The target is 6-carboxy-5,6,7,8-tetrahydropterin synthase from Nonomuraea.

Target sequence: MTHQIRVRHNFETAHRLPHLAGKCVNLHGHSWWAEVTVQAGRLSEDHTVVEFGAFKKALRAFIDEHLDHGAMLGADDPLAPLRAAHGSKVYLFGEPPYARDLPYPTVEAVAVLLARVAQVVLDDQERAAGATVSRVEVTETHVNAAEFVPRSGRSGEEQALSGASPASGVTP

Starting binder sequence: GKKTLTFTYTGEFKSMKEIYNEVKELMENLGVDPKDEEYVDSMEDVVNQLTKAYYAKKKKVELKFTSN

This is the structural model for those sequences.
Amino acid sequence: MTHQIRVRHNFETAHRLPHLAGKCVNLHGHSWWAEVTVQAGRLSEDHTVVEFGAFKKALRAFIDEHLDHGAMLGADDPLAPLRAAHGSKVYLFGEPPYARDLPYPTVEAVAVLLARVAQVVLDDQERAAGATVSRVEVTETHVNAAEFVPRSGRSGEEQALSGASPASGVTP
Amino acid sequence: GKKTLTFTYTGEFKSMKEIYNEVKELMENLGVDPKDEEYVDSMEDVVNQLTKAYYAKKKKVELKFTSN
Repeated sequence: MTHQIRVRHNFETAHRLPHLAGKCVNLHGHSWWAEVTVQAGRLSEDHTVVEFGAFKKALRAFIDEHLDHGAMLGADDPLAPLRAAHGSKVYLFGEPPYARDLPYPTVEAVAVLLARVAQVVLDDQERAAGATVSRVEVTETHVNAAEFVPRSGRSGEEQALSGASPASGVTP
Repeated sequence: GKKTLTFTYTGEFKSMKEIYNEVKELMENLGVDPKDEEYVDSMEDVVNQLTKAYYAKKKKVELKFTSN
């Protein structure tokens, strides 16, 4: 039995993907939407997965501070220091805490980023036991979207406990 | 009127990070303040052209700074 809640946030920001052919090399903006799903196997004592208002507010605070009315750029992108020098808000892909392994701000990478942020926000709040971020969908246009599903559909290799255990030499 | 400064960049970048500093130095050598808002749009254009050249592995690019 699975209980789910969903929250949606919009933001206006630019990005570019200079490593791809075509028009993606130029900085361009979208009206973005993110939909975050949290699930739990059972409800809390308050019969919730997590309190909507507090969860939504904390996730929106990240988006408003770091993404909205700014630009998402790879940390090695020379536009990043240029835009920062002229007072623009820039969020760097390829850097911690959330994007170390996400070098480019693709729609898929934005979905992973927001799933990581949402999980940190969730972990910091009162919630149902085992509550986790189960899905993030990011829409950059009304026809283009990406979905990230943490842990679900992972290969046996990605879920294998032995992948970490043999390297440590200690049985978990 | 608008002013246009045309020059040829010849070289290789070790990384994309180097592009911004090279553009700053180029503007300074031309006597243009890199923070001058009159040239901000063309500075982005030059950075964009060098970014394209980097991924296309070109070693020579004709570039222009144009005042707003």

All structures and outcomes below are computed predictions, unverified by experiment.

## Candidate 1

Q: Binder Glu44 lies against target Leu79 and Leu82 and forms a salt bridge with Arg83; binder Lys35, in a loop, makes no lasting contact. Will K35Q with E44G let the binder engage more strongly?

A: No, less strongly, the model predicts. No reliable binding pose emerges. Glycine removes the contacting side chain and may loosen the second helix, though either swap could contribute.

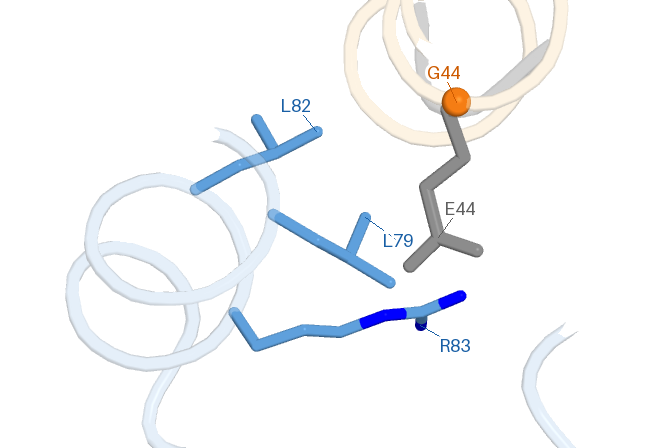
E44G beside target Leu79, Leu82 and Arg83, with the old side chain gray, the new residue orange and the target blue. Dashes in these pictures mark polar contacts in a single prediction; the description keeps to bonds found in a majority of the models.

## Candidate 2

Q: E44Y alone replaces that same bridging glutamate. Is this a tighter or a looser binder than the baseline?

A: Looser, by prediction, with an uncertain placement. Tyrosine could cover the target's leucines, but probably cannot replace the charge pairing with Arg83.

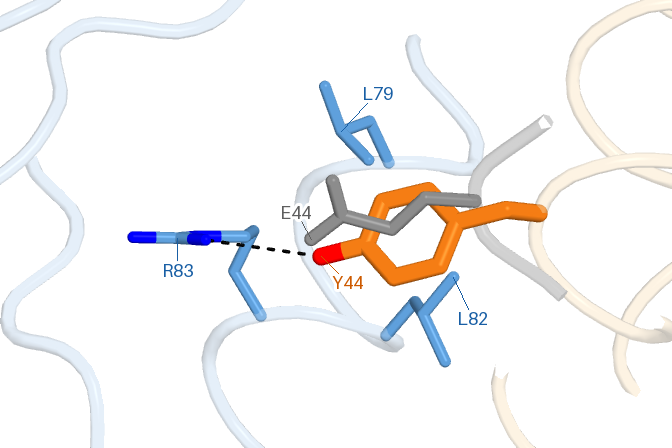
E44Y with target Leu79, Leu82 and Arg83.

## Candidate 3

Q: Glu37, in the binder's second helix, has no regular target partner. What happens to binding with E37D?

A: Predicted binding improves, and E37D enters the baseline. Asp37 also lacks a partner, but binder Asn48 gains contact with target Val25 and a hydrogen bond to Asn26. The benefit may be indirect.

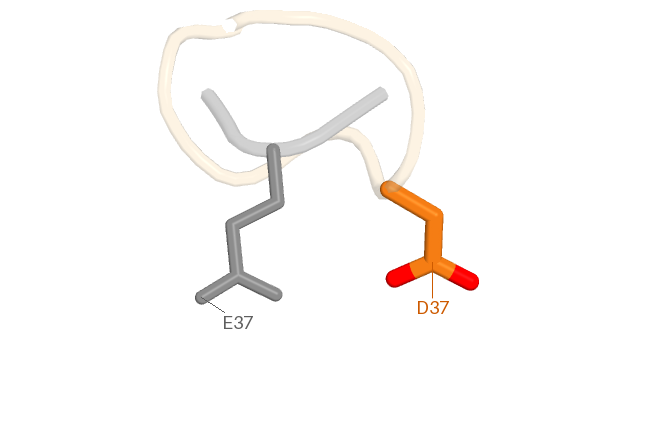
E37D, with no target residue near enough to draw.

## Candidate 4

Q: Ile19, in the binder's first helix, touches target Pro78, while binder Asp45 has no stable contact. Is the I19L, D45E variant a stronger binder?

A: No, it is predicted to be much weaker, and it finds no dependable pose. Leucine's different branching may fit Pro78 poorly, but the swaps cannot be separated.

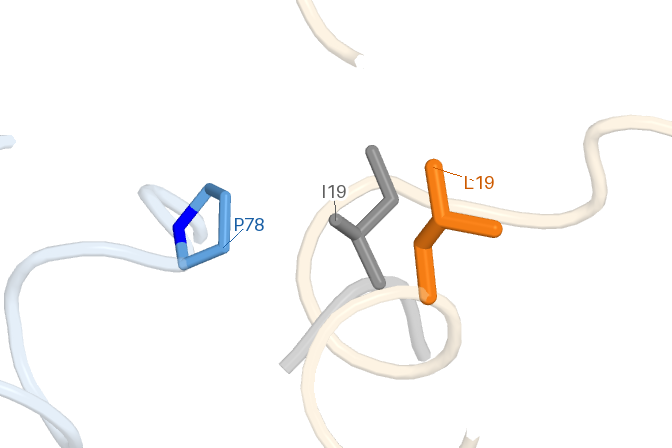
I19L beside target Pro78.

## Candidate 5

Q: Binder Lys17 forms a salt bridge with target Asp76, and binder Lys52 rests on target Val25. Will K17S with K52L strengthen engagement?

A: No, weaker engagement is expected. Leu52 keeps the Val25 contact and binder Thr51 joins it, but Ser17 loses Asp76, perhaps because it is too short.

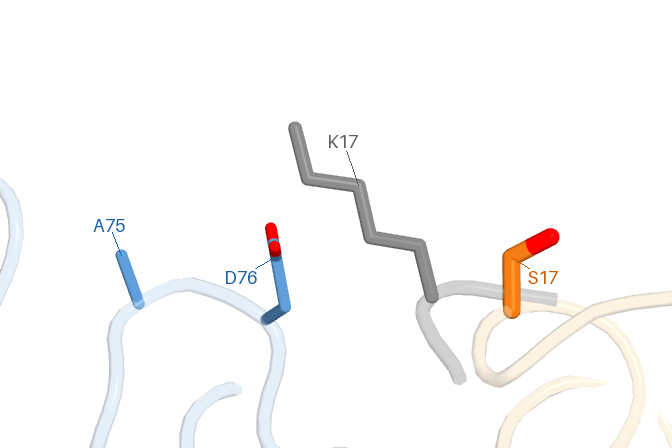
K17S with target Ala75 and Asp76.

## Candidate 6

Q: Binder Asn48 hydrogen-bonds to target Arg16 and Asn26 and touches Val25; binder Tyr55 covers target Pro18 and His19. Is the N48M, Y55L variant tighter or looser?

A: Far looser in the prediction, with no convincing pose. Methionine cannot reproduce the amide's hydrogen bonds, and leucine lacks the broad ring; either loss could matter.

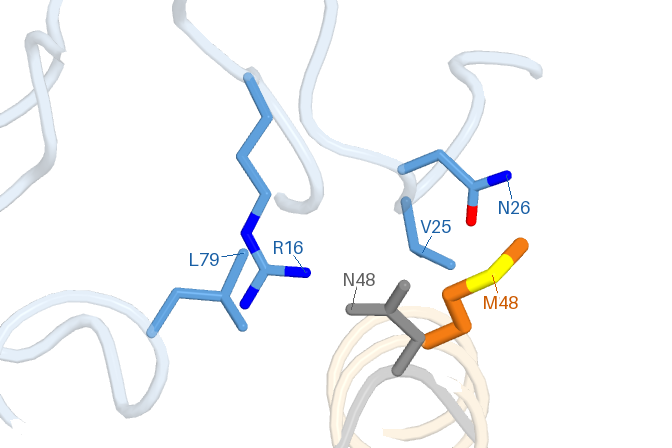
N48M overlaid on the baseline pose, with target Arg16, Val25, Asn26 and Leu79.

## Candidate 7

Q: Binder Lys52 meets target Val25, and binder Tyr55 meets target Pro18 and His19. What happens with K52R and Y55I?

A: Modelled binding deteriorates. Arg52 keeps Val25 and adds a hydrogen bond to target Asn26, but Ile55 retains only Pro18, and binder Asn48 leaves Val25. The lost packing may outweigh the new bond.

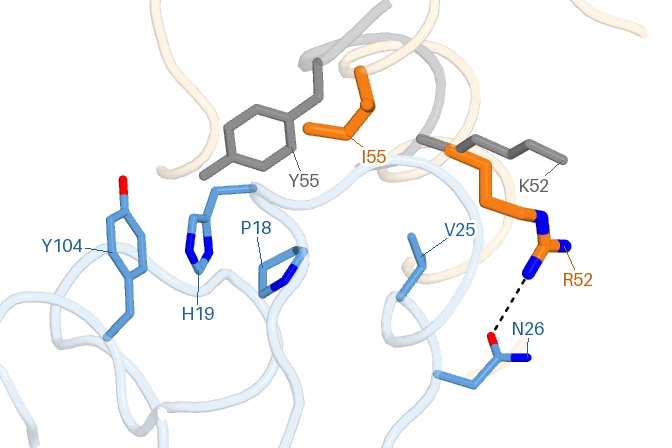
Y55I and K52R with target Pro18, His19, Val25, Asn26 and Tyr104.

## Candidate 8

Q: Binder Thr51 hydrogen-bonds to target Arg16 and sits against Pro18. Is T51I a stronger binder?

A: No, it is computed to be far weaker and cannot be placed reliably. Isoleucine keeps the branching but trades the hydroxyl for extra bulk, suggesting that Arg16 needs a small polar partner here.

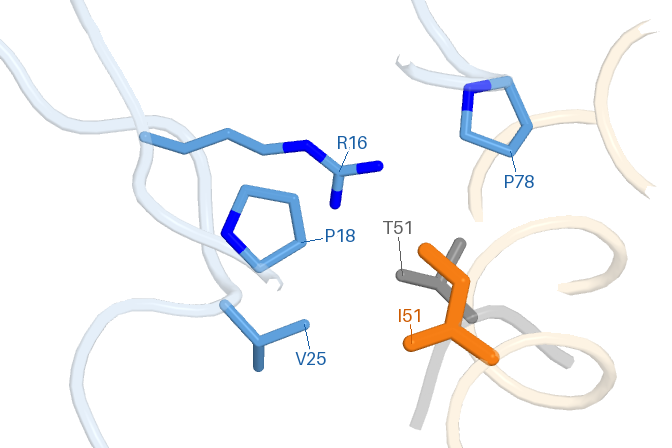
T51I among target Arg16, Pro18, Val25 and Pro78.

## Candidate 9

Q: Lys24 and Glu38, in the binder's first and second helices, make no consistent target contact. Will K24L with E38K let the binder engage more strongly?

A: Yes, far more strongly by prediction, and both join the baseline. Neither new residue holds the target, yet binder Asp37 and the backbone of binder Pro34 gain hydrogen bonds to target His86. The swaps may settle the loop and helix start that carry these residues.

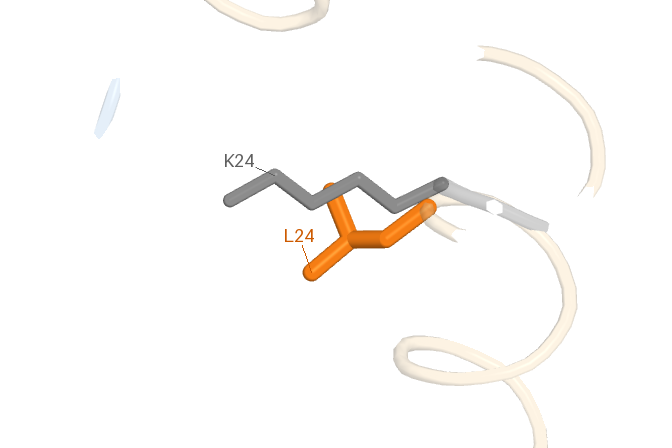
K24L, with no target residue close enough to show.

## Candidate 10

Q: Binder Tyr20 spans target Pro78, Pro81 and Leu82; binder Glu44 now touches target Leu79 and pairs with Arg83. Is the Y20F, E44R variant tighter or looser?

A: Much looser, the model suggests, leaving the pose unresolved. Arg44 probably repels target Arg83, although the missing tyrosine hydroxyl may also count.

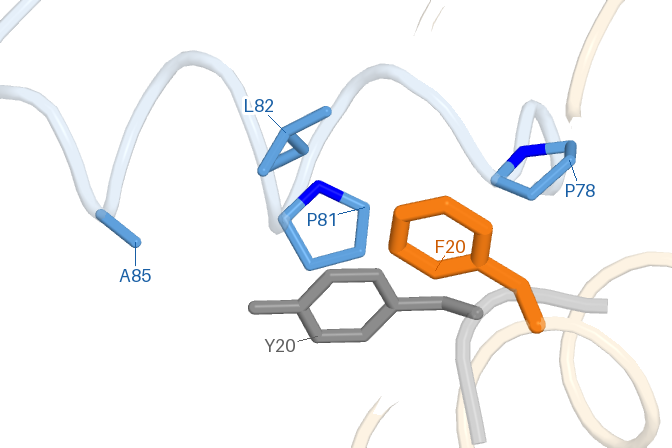
Y20F with target Pro78, Pro81, Leu82 and Ala85.

## Candidate 11

Q: Binder Asn48 and Thr51 both hydrogen-bond to target Arg16. What happens when the binder carries N48S and T51R?

A: Predicted binding deteriorates sharply, and no trustworthy pose remains. Serine may fall short of asparagine's partners, while arginine brings bulk and like charge toward Arg16.

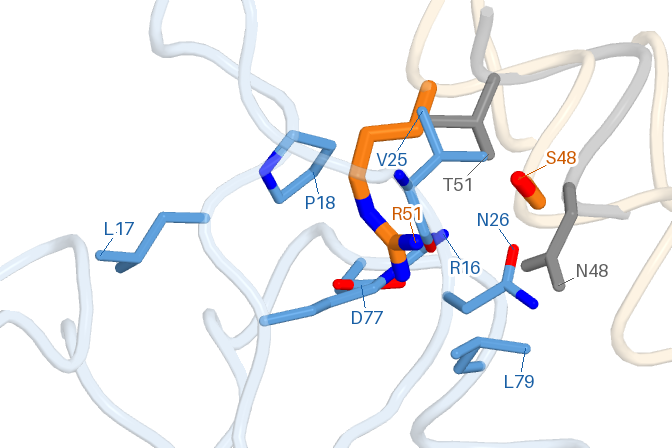
T51R and N48S overlaid on the baseline pose, with target residues including Arg16, Pro18, Val25 and Asn26.

## Candidate 12

Q: Binder Glu44 pairs with target Arg83, and binder Val47 nestles against target Pro78 and Leu79. Is the E44L, V47I variant stronger?

A: No, it is expected to be far weaker. Ile47 adds target Leu82, but Leu44 only grazes the leucines and forms no salt bridge. Binder Asn48 and Thr51 also lose some packing. Extra hydrophobic surface seems a poor substitute for the charge pair.

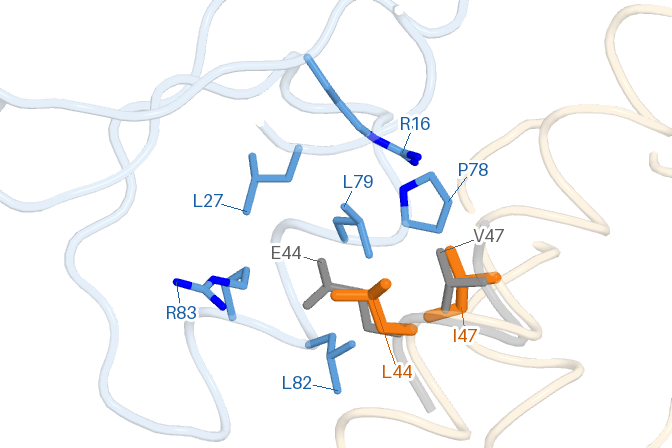
V47I and E44L with target residues including Pro78, Leu79, Leu82 and Arg83.

## Candidate 13

Q: Binder Lys17 pairs with target Asp76, and binder Tyr55 lies on target Pro18 and His19. Will K17N with Y55F strengthen engagement?

A: No, computed engagement weakens. Both new residues keep those neighbours, but the salt bridge goes, and binder Asn48 leaves target Val25. Losing either the long, charged lysine or the hydroxyl could be responsible.

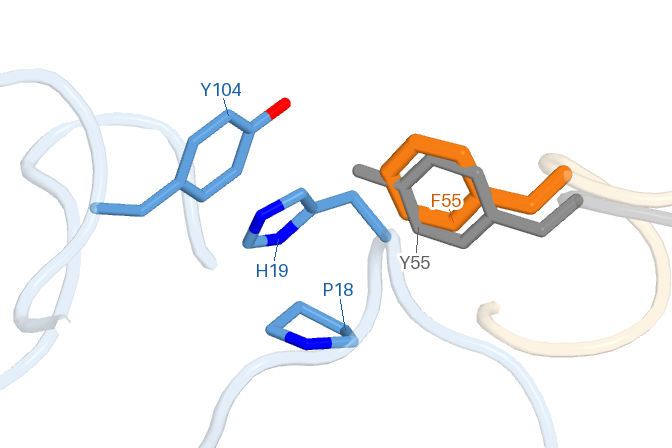
Y55F beside target Pro18, His19 and Tyr104.

## Candidate 14

Q: E44D shortens the binder side chain that meets target Leu79 and Arg83, keeping its charge. Is the variant tighter or looser?

A: Far looser in the model, with no well-defined pose. Charge alone appears insufficient: glutamate's extra methylene probably supplies both reach and packing.

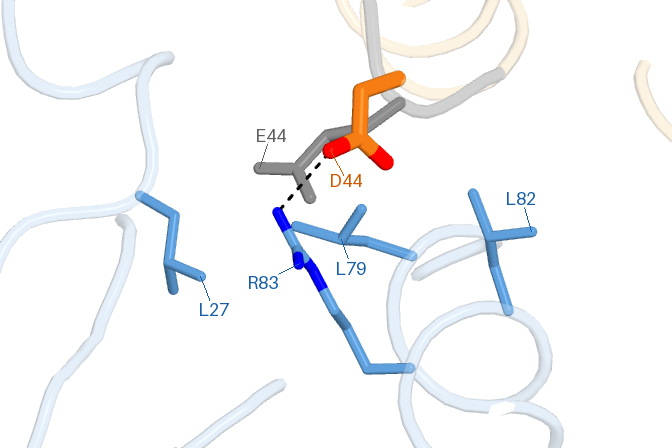
E44D with target Leu27, Leu79, Leu82 and Arg83.

## Candidate 15

Q: Binder Ile19 and Tyr20 share target Pro78, and the tyrosine extends to Pro81 and Leu82. What happens with I19S and Y20L?

A: Predicted binding falls steeply, and the placement becomes uncertain. Both side chains shrink, plausibly leaving this nonpolar patch poorly covered.

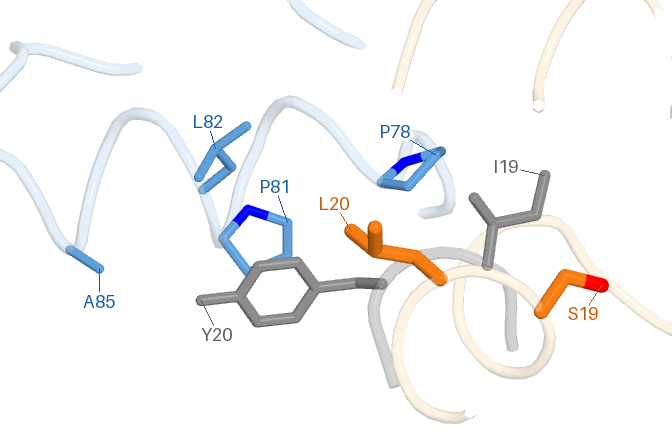
Y20L and I19S overlaid on the baseline pose, with target Pro78, Pro81, Leu82 and Ala85.

## Candidate 16

Q: Binder loop residue Asp36 brushes target His86, while binder Glu44 meets target Leu79 and Arg83. Is the D36T, E44V variant stronger?

A: No, it is predicted to be much weaker. Thr36 has no lasting contact, and Val44 touches only target Leu82. Binder Lys17 trades its salt bridge for a hydrogen bond to target Ala75's backbone, while binder Ile19 and Pro34 lose their contacts. Losing the Arg83 pairing may help shift the whole interface.

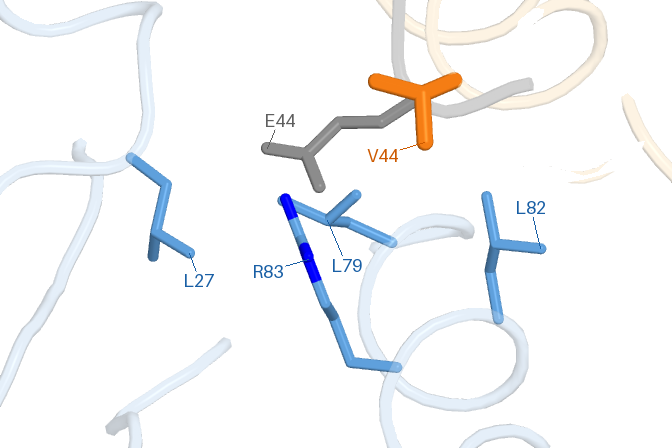
E44V with target Leu27, Leu79, Leu82 and Arg83.

## Candidate 17

Q: In the binder's first helix, Met16 now touches only target Pro78, and Glu22 has no regular partner. Will M16F with E22K let the binder engage more strongly?

A: Yes, more strongly by prediction, and both are kept. Phe16 contacts target Pro18, Asp76, Asp77 and Pro78, while Lys22 finds no partner. Binder Lys17 loses its salt bridge, and binder Thr51 its packing against target Arg16. The ring's wider coverage may compensate, though E22K could contribute.

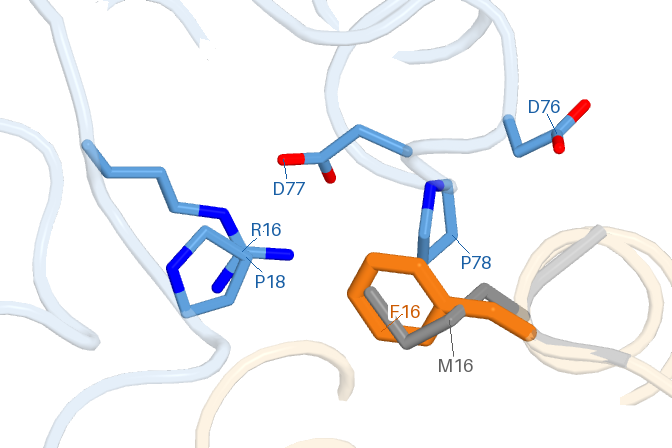
M16F among target Arg16, Pro18, Asp76, Asp77 and Pro78.

## Candidate 18

Q: Binder Val40 leans on target His86; Lys60, in the binder's second strand, has no stable contact. Is the V40M, K60V variant tighter or looser?

A: Neither; predicted affinity roughly matches the baseline, which stays. Met40 keeps His86. Binder Thr51 regains packing against target Arg16 as binder Lys52 loses target Val25, changes that may cancel.

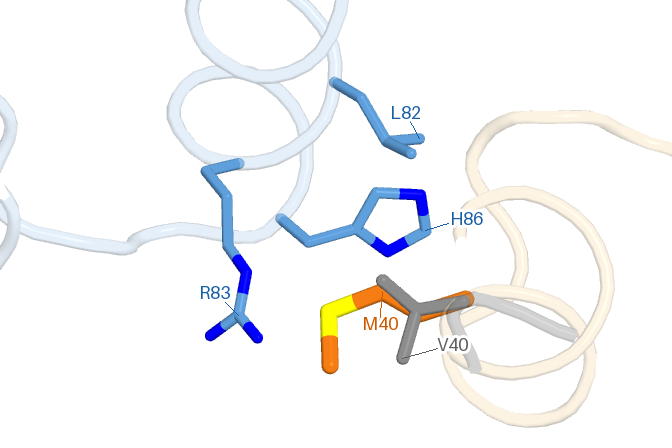
V40M with target Leu82, Arg83 and His86.

## The design and its lessons

The best design carries M16F, E22K, K24L, E37D and E38K, and is predicted to bind far better than the start.

Final sequence: GKKTLTFTYTGEFKSFKEIYNKVLELMENLGVDPKDDKYVDSMEDVVNQLTKAYYAKKKKVELKFTSN

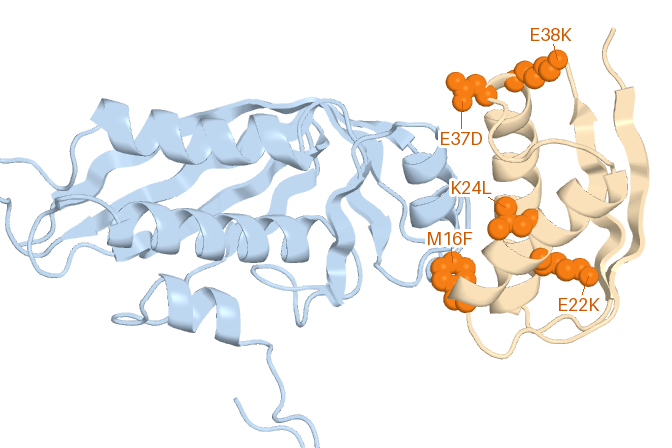
The final complex, with the target pale blue, the binder pale orange and side chains changed from the start as orange spheres.

The predictions favor precise polar partners on the binder's second helix: Glu44 for target Arg83, Asn48 for target Arg16 and Asn26, and Thr51 for Arg16. Single swaps support Glu44 and Thr51 most directly.

Around these, they favor broad nonpolar coverage. Binder Phe16, Ile19, Tyr20, Met43 and Val47 cover the target patch from Pro78 to Leu82, and binder Tyr55 covers target Pro18 and His19. Hydrogen bonds from binder Pro34's backbone and Asp37 to target His86 accompany the largest gain, which comes from swaps outside the interface. Binder Lys17 stays against target Asp76, although its salt bridge appears dispensable.

The predictions argue against shortening, neutralizing or reversing the acid at binder position 44, and against bulk in place of the hydroxyl at 51. With less certainty, because the swaps come in pairs, they also disfavor replacing binder Lys17, Ile19, Asn48 or either interface tyrosine.